# A minibinder against ribulose-phosphate 3-epimerase

The site on this ribulose-phosphate 3-epimerase, from the Parcubacteria group, posed a problem of mixed chemistry. Its helices placed phenylalanine, leucine and isoleucine among acidic and basic side chains, so a binder had to cover nonpolar surface while accommodating charged groups that are costly to take out of water.

Target sequence: MQRIIPAILTADPAELREGLKTLKGHANWVHVDVMDGKFVPNTSVNLFELGEASQIFNIEIHLMVESPEKYFEDCKGIGAKRVIFHLEAAKNPAEVLQKMEECGFQKEIALNPPTPVSKLAPYVERLDAVMVMSVNPGFQQQEFISDVLSKVSEIRRLKQDILVGIDGGINEQTIKQAFGAGVDYACAGSAVMKTSDPVAALKHLQELISQ

Starting binder, 70 residues: QDMFDRMESASRLMFKFAQALREGDVAPARAALEEFLAQYPESERERQRAAYERFVRRYHGFSAEAVGLR

Predicted structure:
Amino acid sequence: MQRIIPAILTADPAELREGLKTLKGHANWVHVDVMDGKFVPNTSVNLFELGEASQIFNIEIHLMVESPEKYFEDCKGIGAKRVIFHLEAAKNPAEVLQKMEECGFQKEIALNPPTPVSKLAPYVERLDAVMVMSVNPGFQQQEFISDVLSKVSEIRRLKQDILVGIDGGINEQTIKQAFGAGVDYACAGSAVMKTSDPVAALKHLQELISQ
Amino acid sequence: QDMFDRMESASRLMFKFAQALREGDVAPARAALEEFLAQYPESERERQRAAYERFVRRYHGFSAEAVGLR
């Protein structure tokens, strides 16, 4: 299983394409951020811009959007492997999950830093993964919130074999404590994609956790 | 055809759509959509058109008919 997933957050379709070209042959999973300017105060490329990238990559789509179910046909159309919606964005998470189950992709719920794991409990048995946000969503260059790491064990107590991911502020200084808390994978955005050599940066982060 | 070439063509279509909205002339966007779709086998074209139409509806409240793309 790939433990470090490069994350692309951009409003520029050319940047998306160049990022994917760079990662081809070096990553199997790619995390793509989707922002609607409503759930978070920022926007991103449209899912249409991903085209056929799923022929090369396992794509997880991170929906930082109001009414995430509106995006599920688009996610299915691009061949998304896993779709992440924020618990806080769903009026009725059970209905959102029902619609996801009709689409065939892996189902993941993200929790914002202030949201307690107890809010997840009614839904956890229906999930393939849970994403712990270690920054508030929607902006790059936020500082890592280490207090969220206690959520990893709390989630495991609800469902022992569930995948736990972490997203936000993952870099050389934070990655060991994230994996020390027991996450299965980490999404790394700027620490990989905003460097002069994203492939070397990705390999370096992987080396830091392989000891 | 190379997947990245088709992705770049999708970006050109998005650019022409934005231009049509600014200028009130949909003909260039319609032509770009048909050129984009022609890159796909016939069996795939309706799926690609539907994806584009969902994008148009979600971001602008337009139907494909309202923008002359259907």

All structures and binding outcomes here were predicted in silico, not measured. Each variant was built on the current lead, initially the starting binder, and compared with it.

## Helix 1 opposite the target's Arg17 and Glu49

With E8L and S11Q applied together, predicted binding went down sharply. In the lead, binder Glu8 lay against target Arg17, while binder Ser11 hydrogen-bonded to target Arg17 and Glu49. The variant could not be placed reliably on the target, and the double replacement left each position's share of the loss unresolved.

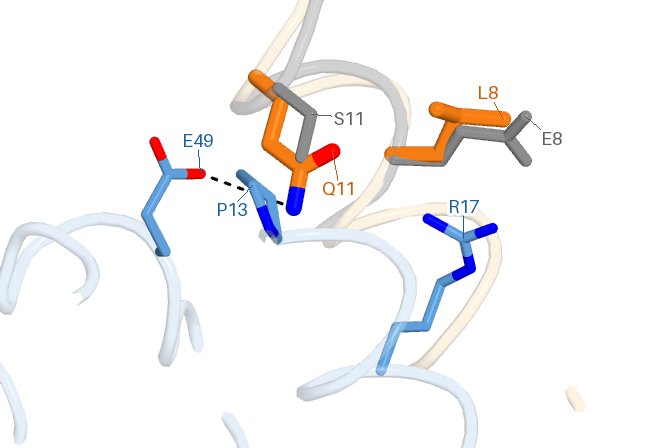
S11Q and E8L, with old side chains in gray, new ones in orange, and target Pro13, Arg17 and Glu49 in blue. Only one of the repeated predictions is pictured each time, with dashes for its possible hydrogen bonds; the text follows the consensus of the predictions, so the two can differ.

Computationally, the binder carrying S11M bound less well than the current lead. Methionine removed the hydroxyl that had reached target Arg17 and Glu49 and put a longer, nonpolar chain in its place. No dependable complex emerged, but either lost hydrogen bonding or crowding could have been responsible.

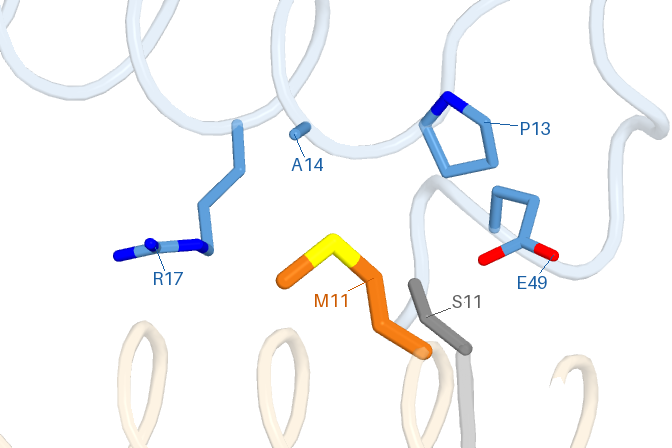
S11M with target Pro13, Ala14, Arg17 and Glu49.

E8L alone appeared detrimental to predicted binding, though less so than when paired with S11Q. The variant's bound arrangement was uncertain. Binder Glu8 had touched target Arg17 without a modelled salt bridge, yet its negative charge plausibly complemented the arginine in a way that leucine could not.

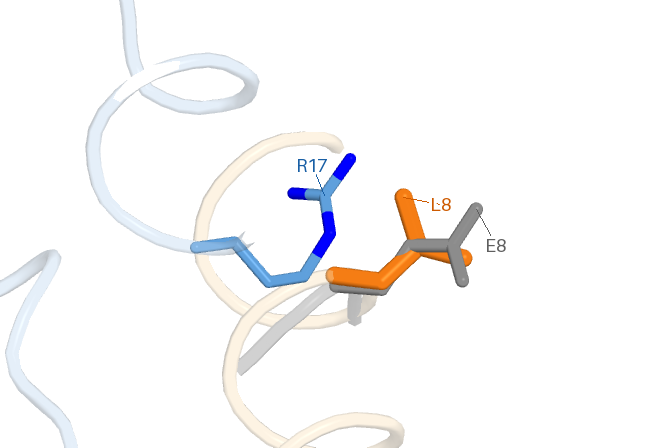
E8L beside target Arg17.

## The amino-terminal turns of helix 1

Against this target, M3D was predicted to be strongly unfavorable. Binder Met3 had rested across target Glu52, Ala53 and Ile56, whereas the variant had no trustworthy placement. Aspartate was probably too short to cover that surface, and it may have brought a repulsive charge close to target Glu52.

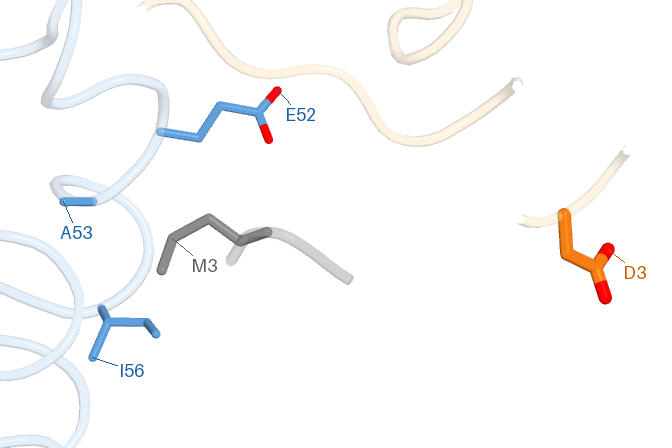
M3D, laid onto the earlier design's pose, with target Glu52, Ala53 and Ile56.

When E8W was applied, modelled binding fell steeply. The glutamate beside target Arg17 gave way to a large, neutral indole, and the binder's position became uncertain. Tryptophan can stack on arginine, but here its bulk seemed to add to the cost of losing the charge.

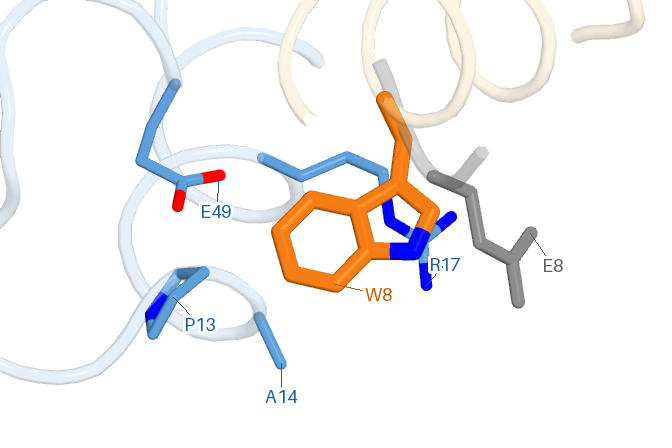
E8W with target Pro13, Ala14, Arg17 and Glu49.

The binder carrying M7F was computed to bind far less well than the current lead. Binder Met7 had fitted against target Arg17 and Leu50, and no convincing fit was found for the variant. Both side chains are hydrophobic, which suggested a problem of shape: methionine can bend into spaces that exclude a rigid ring.

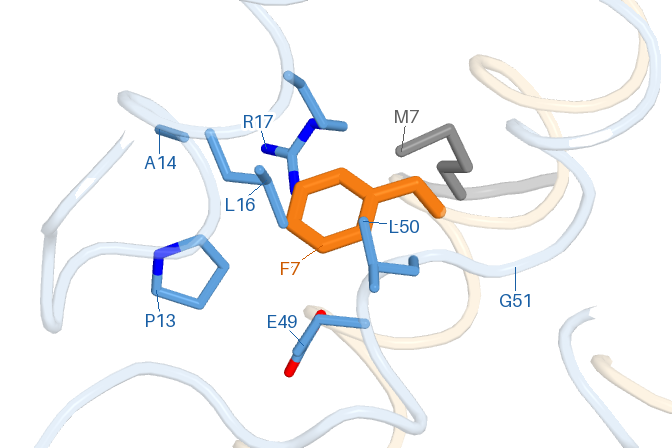
M7F, overlaid on the earlier design's pose, with target Pro13, Ala14, Leu16, Arg17, Glu49, Leu50 and Gly51.

F4Y appeared harmful to predicted binding. Binder Phe4 had nestled against target Leu20, Lys21 and Ile56, while the tyrosine's contacts could not be assigned with confidence. The only addition was a hydroxyl, which may have been crowded or left without a hydrogen-bond partner in this largely nonpolar patch.

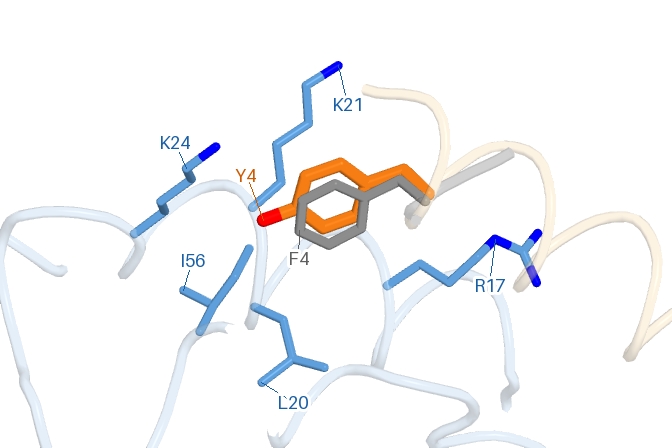
F4Y with target Arg17, Leu20, Lys21, Lys24 and Ile56.

## Around the target's Phe48 and Arg17

For F36I, in helix 2, the prediction was essentially no effect, and the replacement was not kept. Binder Phe36 had touched target Phe48, whereas isoleucine made no persistent contact with the target. The hydrogen bond from binder Ser11 to target Arg17 also disappeared. Both interactions seemed dispensable, the former perhaps because other binder residues still surrounded the target's ring.

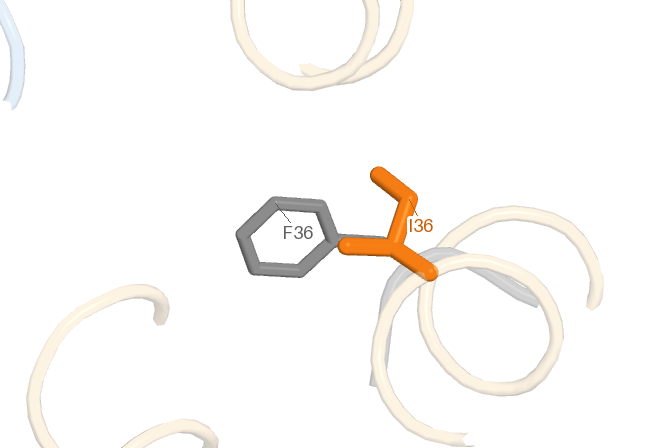
F36I, with the old binder laid onto the new pose and no target residue near enough to be drawn.

With E8Q applied, predicted binding went down. Glutamine preserved nearly the size and shape of the glutamate that had met target Arg17, yet the variant gave no reliable complex. As leucine and tryptophan had also lost ground, negative charge was the likeliest requirement at binder position 8.

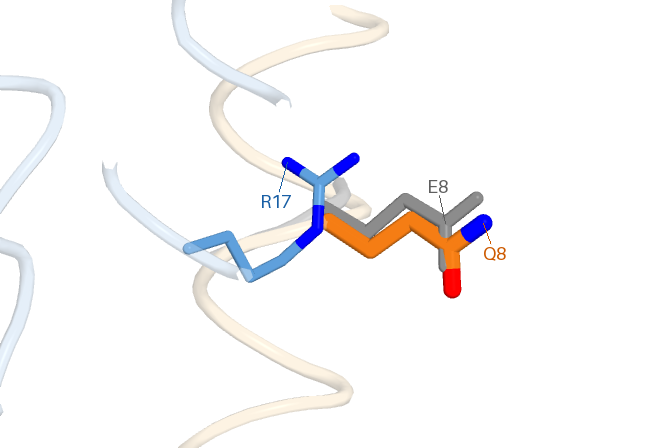
E8Q beside target Arg17.

Computationally, the S11Y variant bound less favorably than the current lead. Its placement was unresolved. Tyrosine retained a hydroxyl but carried it much farther from the backbone, probably too far to reproduce serine's hydrogen bonds to target Arg17 and Glu49. Together with S11M, this suggested a position suited to a small polar residue.

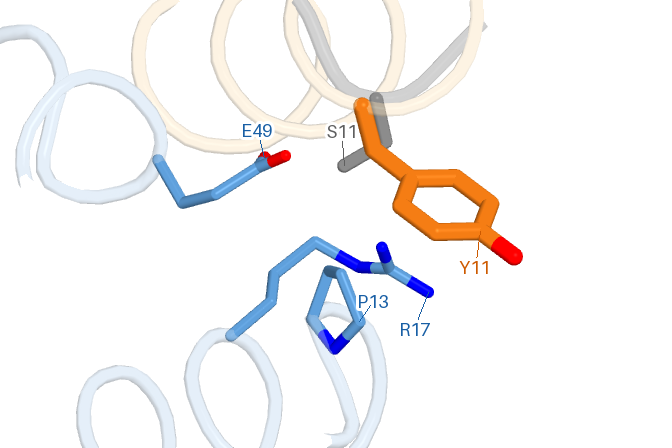
S11Y with target Pro13, Arg17 and Glu49.

The pair M14Y and Y52F appeared beneficial to predicted binding, and this variant became the current lead. Binder Met14 had contacted only target Phe48. The new Tyr14 kept that contact while also lying against target Asn46 and hydrogen-bonding to it. In helix 3, binder Phe52 met target Phe48 as the tyrosine had.

Elsewhere, binder Ser11 lost its hydrogen bond to target Arg17, and binder Tyr40 lost contact with target Glu52. A tyrosine serving both an aromatic and a polar neighbor was a plausible source of the gain, but neither replacement was tested alone.

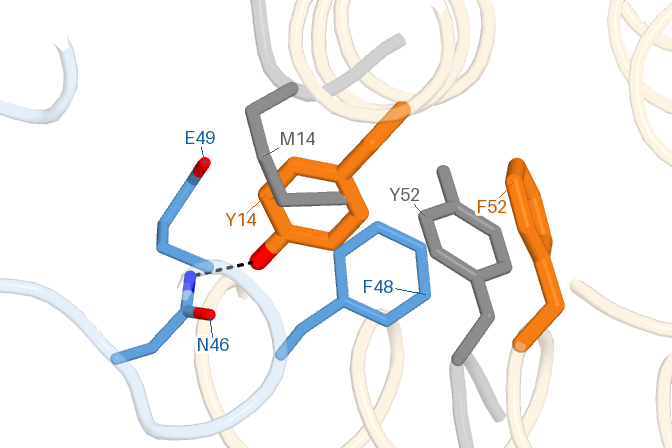
M14Y and Y52F with target Asn46, Phe48 and Glu49.

## Helix 3 along the target's Asp74 and Gly77

A51L was predicted to be strongly favorable and was carried forward. Binder Ala51 had made no lasting contact, but leucine reached target Gly77. Glycine has no side chain and can leave a shallow hollow on a helix, which the leucine probably filled. Binder Tyr40 also regained its contact with target Glu52, and binder Tyr59 formed a hydrogen bond to target Asp74, so better seating of the whole binder may have contributed.

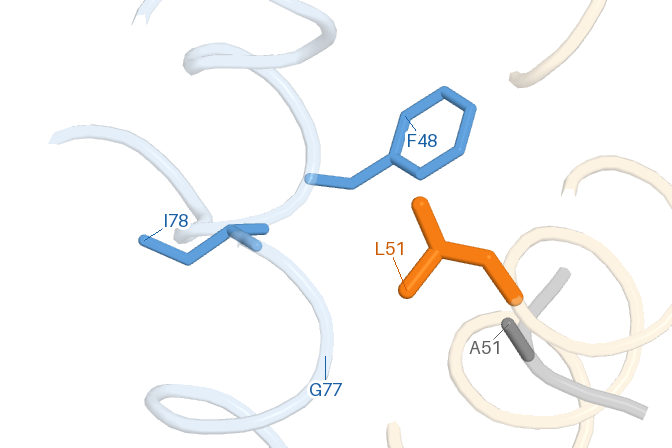
A51L with target Phe48, Gly77 and Ile78.

When R54K and R58Y were applied together, predicted binding dropped sharply. Both binder arginines had formed salt bridges with target Asp74. Binder Arg54 had also touched target Glu73, and binder Arg58 had hydrogen-bonded to the backbone of target Lys70. In the variant, Lys54 lay against target Glu73 and Asp74 without a salt bridge, while Tyr58 held no consistent contact.

Lost charge pairing was the likely cause, although the cost could not be divided between the replacements. Arginine's flat guanidinium group can engage a carboxylate in ways that lysine's amine cannot, despite their equal charge.

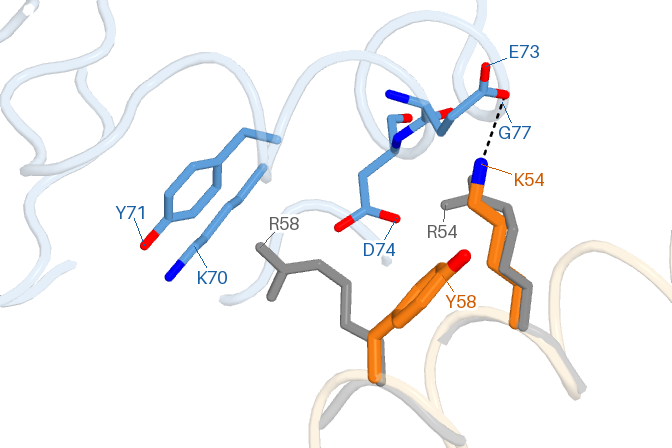
R54K and R58Y with target Lys70, Tyr71, Glu73, Asp74 and Gly77.

## The middle of helix 1

The binder carrying E8L, now built on the updated lead, was computed to bind far less well than that lead. This time the complex was interpretable, and leucine lay against target Arg17 as glutamate had. Binder Phe4 gained contact with target Lys24, but binder Tyr40 parted from target Glu52 and binder Tyr59 lost its hydrogen bond to target Asp74. Simply touching the arginine seemed insufficient, which again pointed to charge.

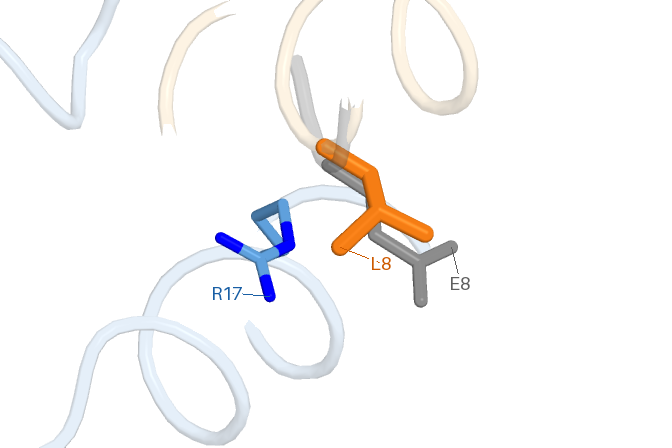
E8L in the updated binder, beside target Arg17.

F15Y appeared helpful to modelled binding and joined the current lead. Binder Phe15 had only grazed target Glu49, and tyrosine brushed both target Asn46 and Glu49. Binder Tyr59 also settled against target Asp74. A hydroxyl may have suited this polar rim, but such marginal contacts did not clearly explain the gain.

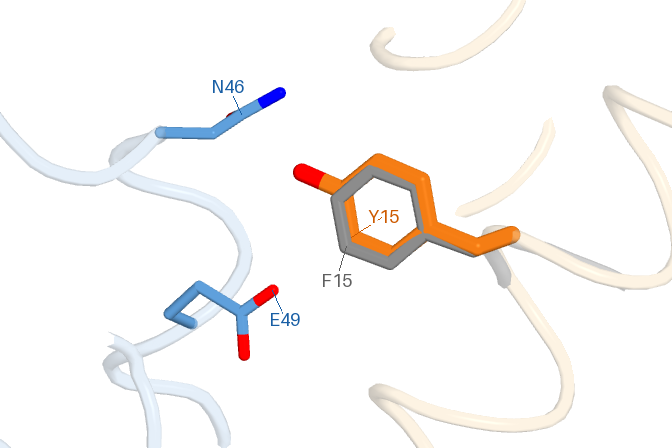
F15Y with target Asn46 and Glu49.

## The patches around the target's Ile56 and Ile78

For F4D combined with F55N, the prediction was strongly unfavorable. Binder Phe4 had covered target Leu20, Lys21 and Ile56, and binder Phe55 had spanned target Asn46, Leu47, Phe48, Asp74 and Ile78. With both rings exchanged for small polar groups, no credible bound arrangement remained. Lost nonpolar burial was the probable cause, though neither replacement was isolated.

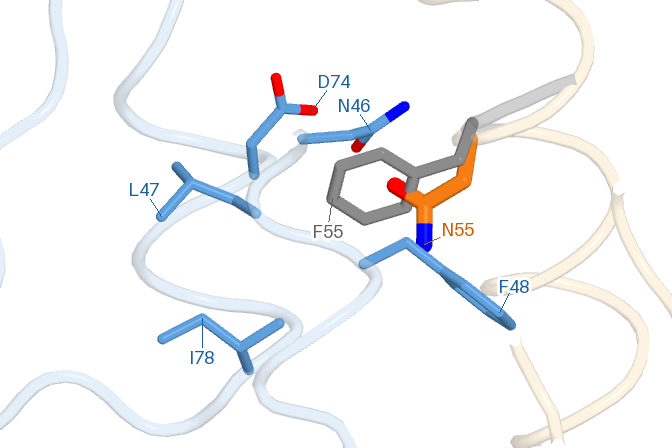
F55N, with the variant laid onto the earlier design's pose, beside target Asn46, Leu47, Phe48, Asp74 and Ile78.

With M3E applied, predicted binding went down, and the current lead was retained. Glutamate kept methionine's contacts with target Glu52 and Ile56 and formed a salt bridge with target Lys24. It lost target Ala53, however, and binder Tyr59 no longer rested against target Asp74. The new salt bridge apparently did not repay the cost of putting a charge on nonpolar surface near another acid, a reading that also fitted M3D.

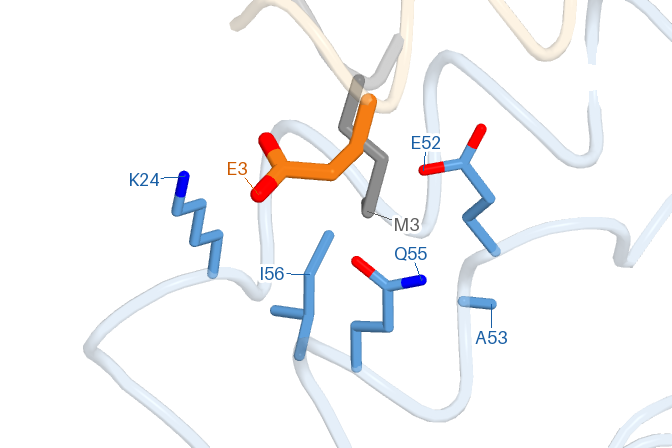
M3E with target Lys24, Glu52, Ala53, Gln55 and Ile56.

## The whole interface

The best design carried M14Y, F15Y, A51L and Y52F. It was predicted to bind far better than the starting binder, with a confidently modelled interface.

Final sequence: QDMFDRMESASRLYYKFAQALREGDVAPARAALEEFLAQYPESERERQRALFERFVRRYHGFSAEAVGLR

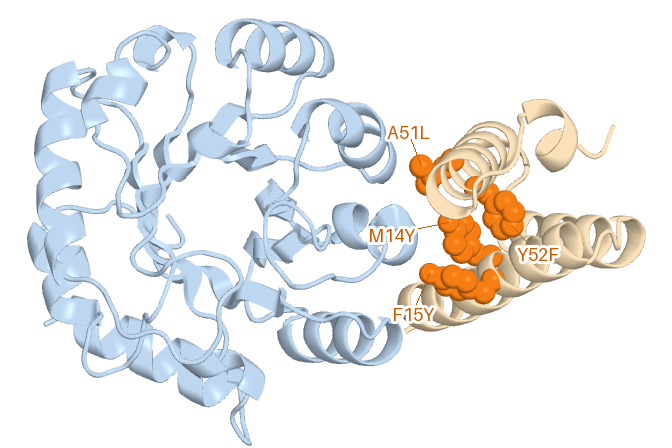
The whole final complex, with the target in pale blue, the binder in pale orange and side chains that differ from the start as orange spheres.

The predictions favored hydrophobic coverage from binder helices 1 and 3. On helix 1, this meant flexible Met3 over target Ala53 and Ile56, the unsubstituted ring of Phe4 against target Leu20 and Ile56, and flexible Met7 by target Leu50. On helix 3, it meant Leu51 reaching target Gly77, with Phe52 and Phe55 against target Phe48. Binder position 36 tolerated isoleucine in place of its ring.

Around that surface, the predictions favored closely matched polar partners. Binder position 8 did best with an acid beside target Arg17, and position 11 with a small hydroxyl hydrogen-bonded to target Glu49. Binder Arg54 and Arg58 paired with target Asp74, supported by binder Tyr59. Tyrosines at binder positions 14 and 15 lay near target Asn46. The evidence for binder positions 14, 52, 54, 55 and 58 came only from paired replacements.

The changes to avoid in the binder, by these predictions, were acids at position 3, added polarity at 4, a rigid ring at 7, neutral residues at 8, larger side chains at 11, and giving up the arginine salt bridges to target Asp74.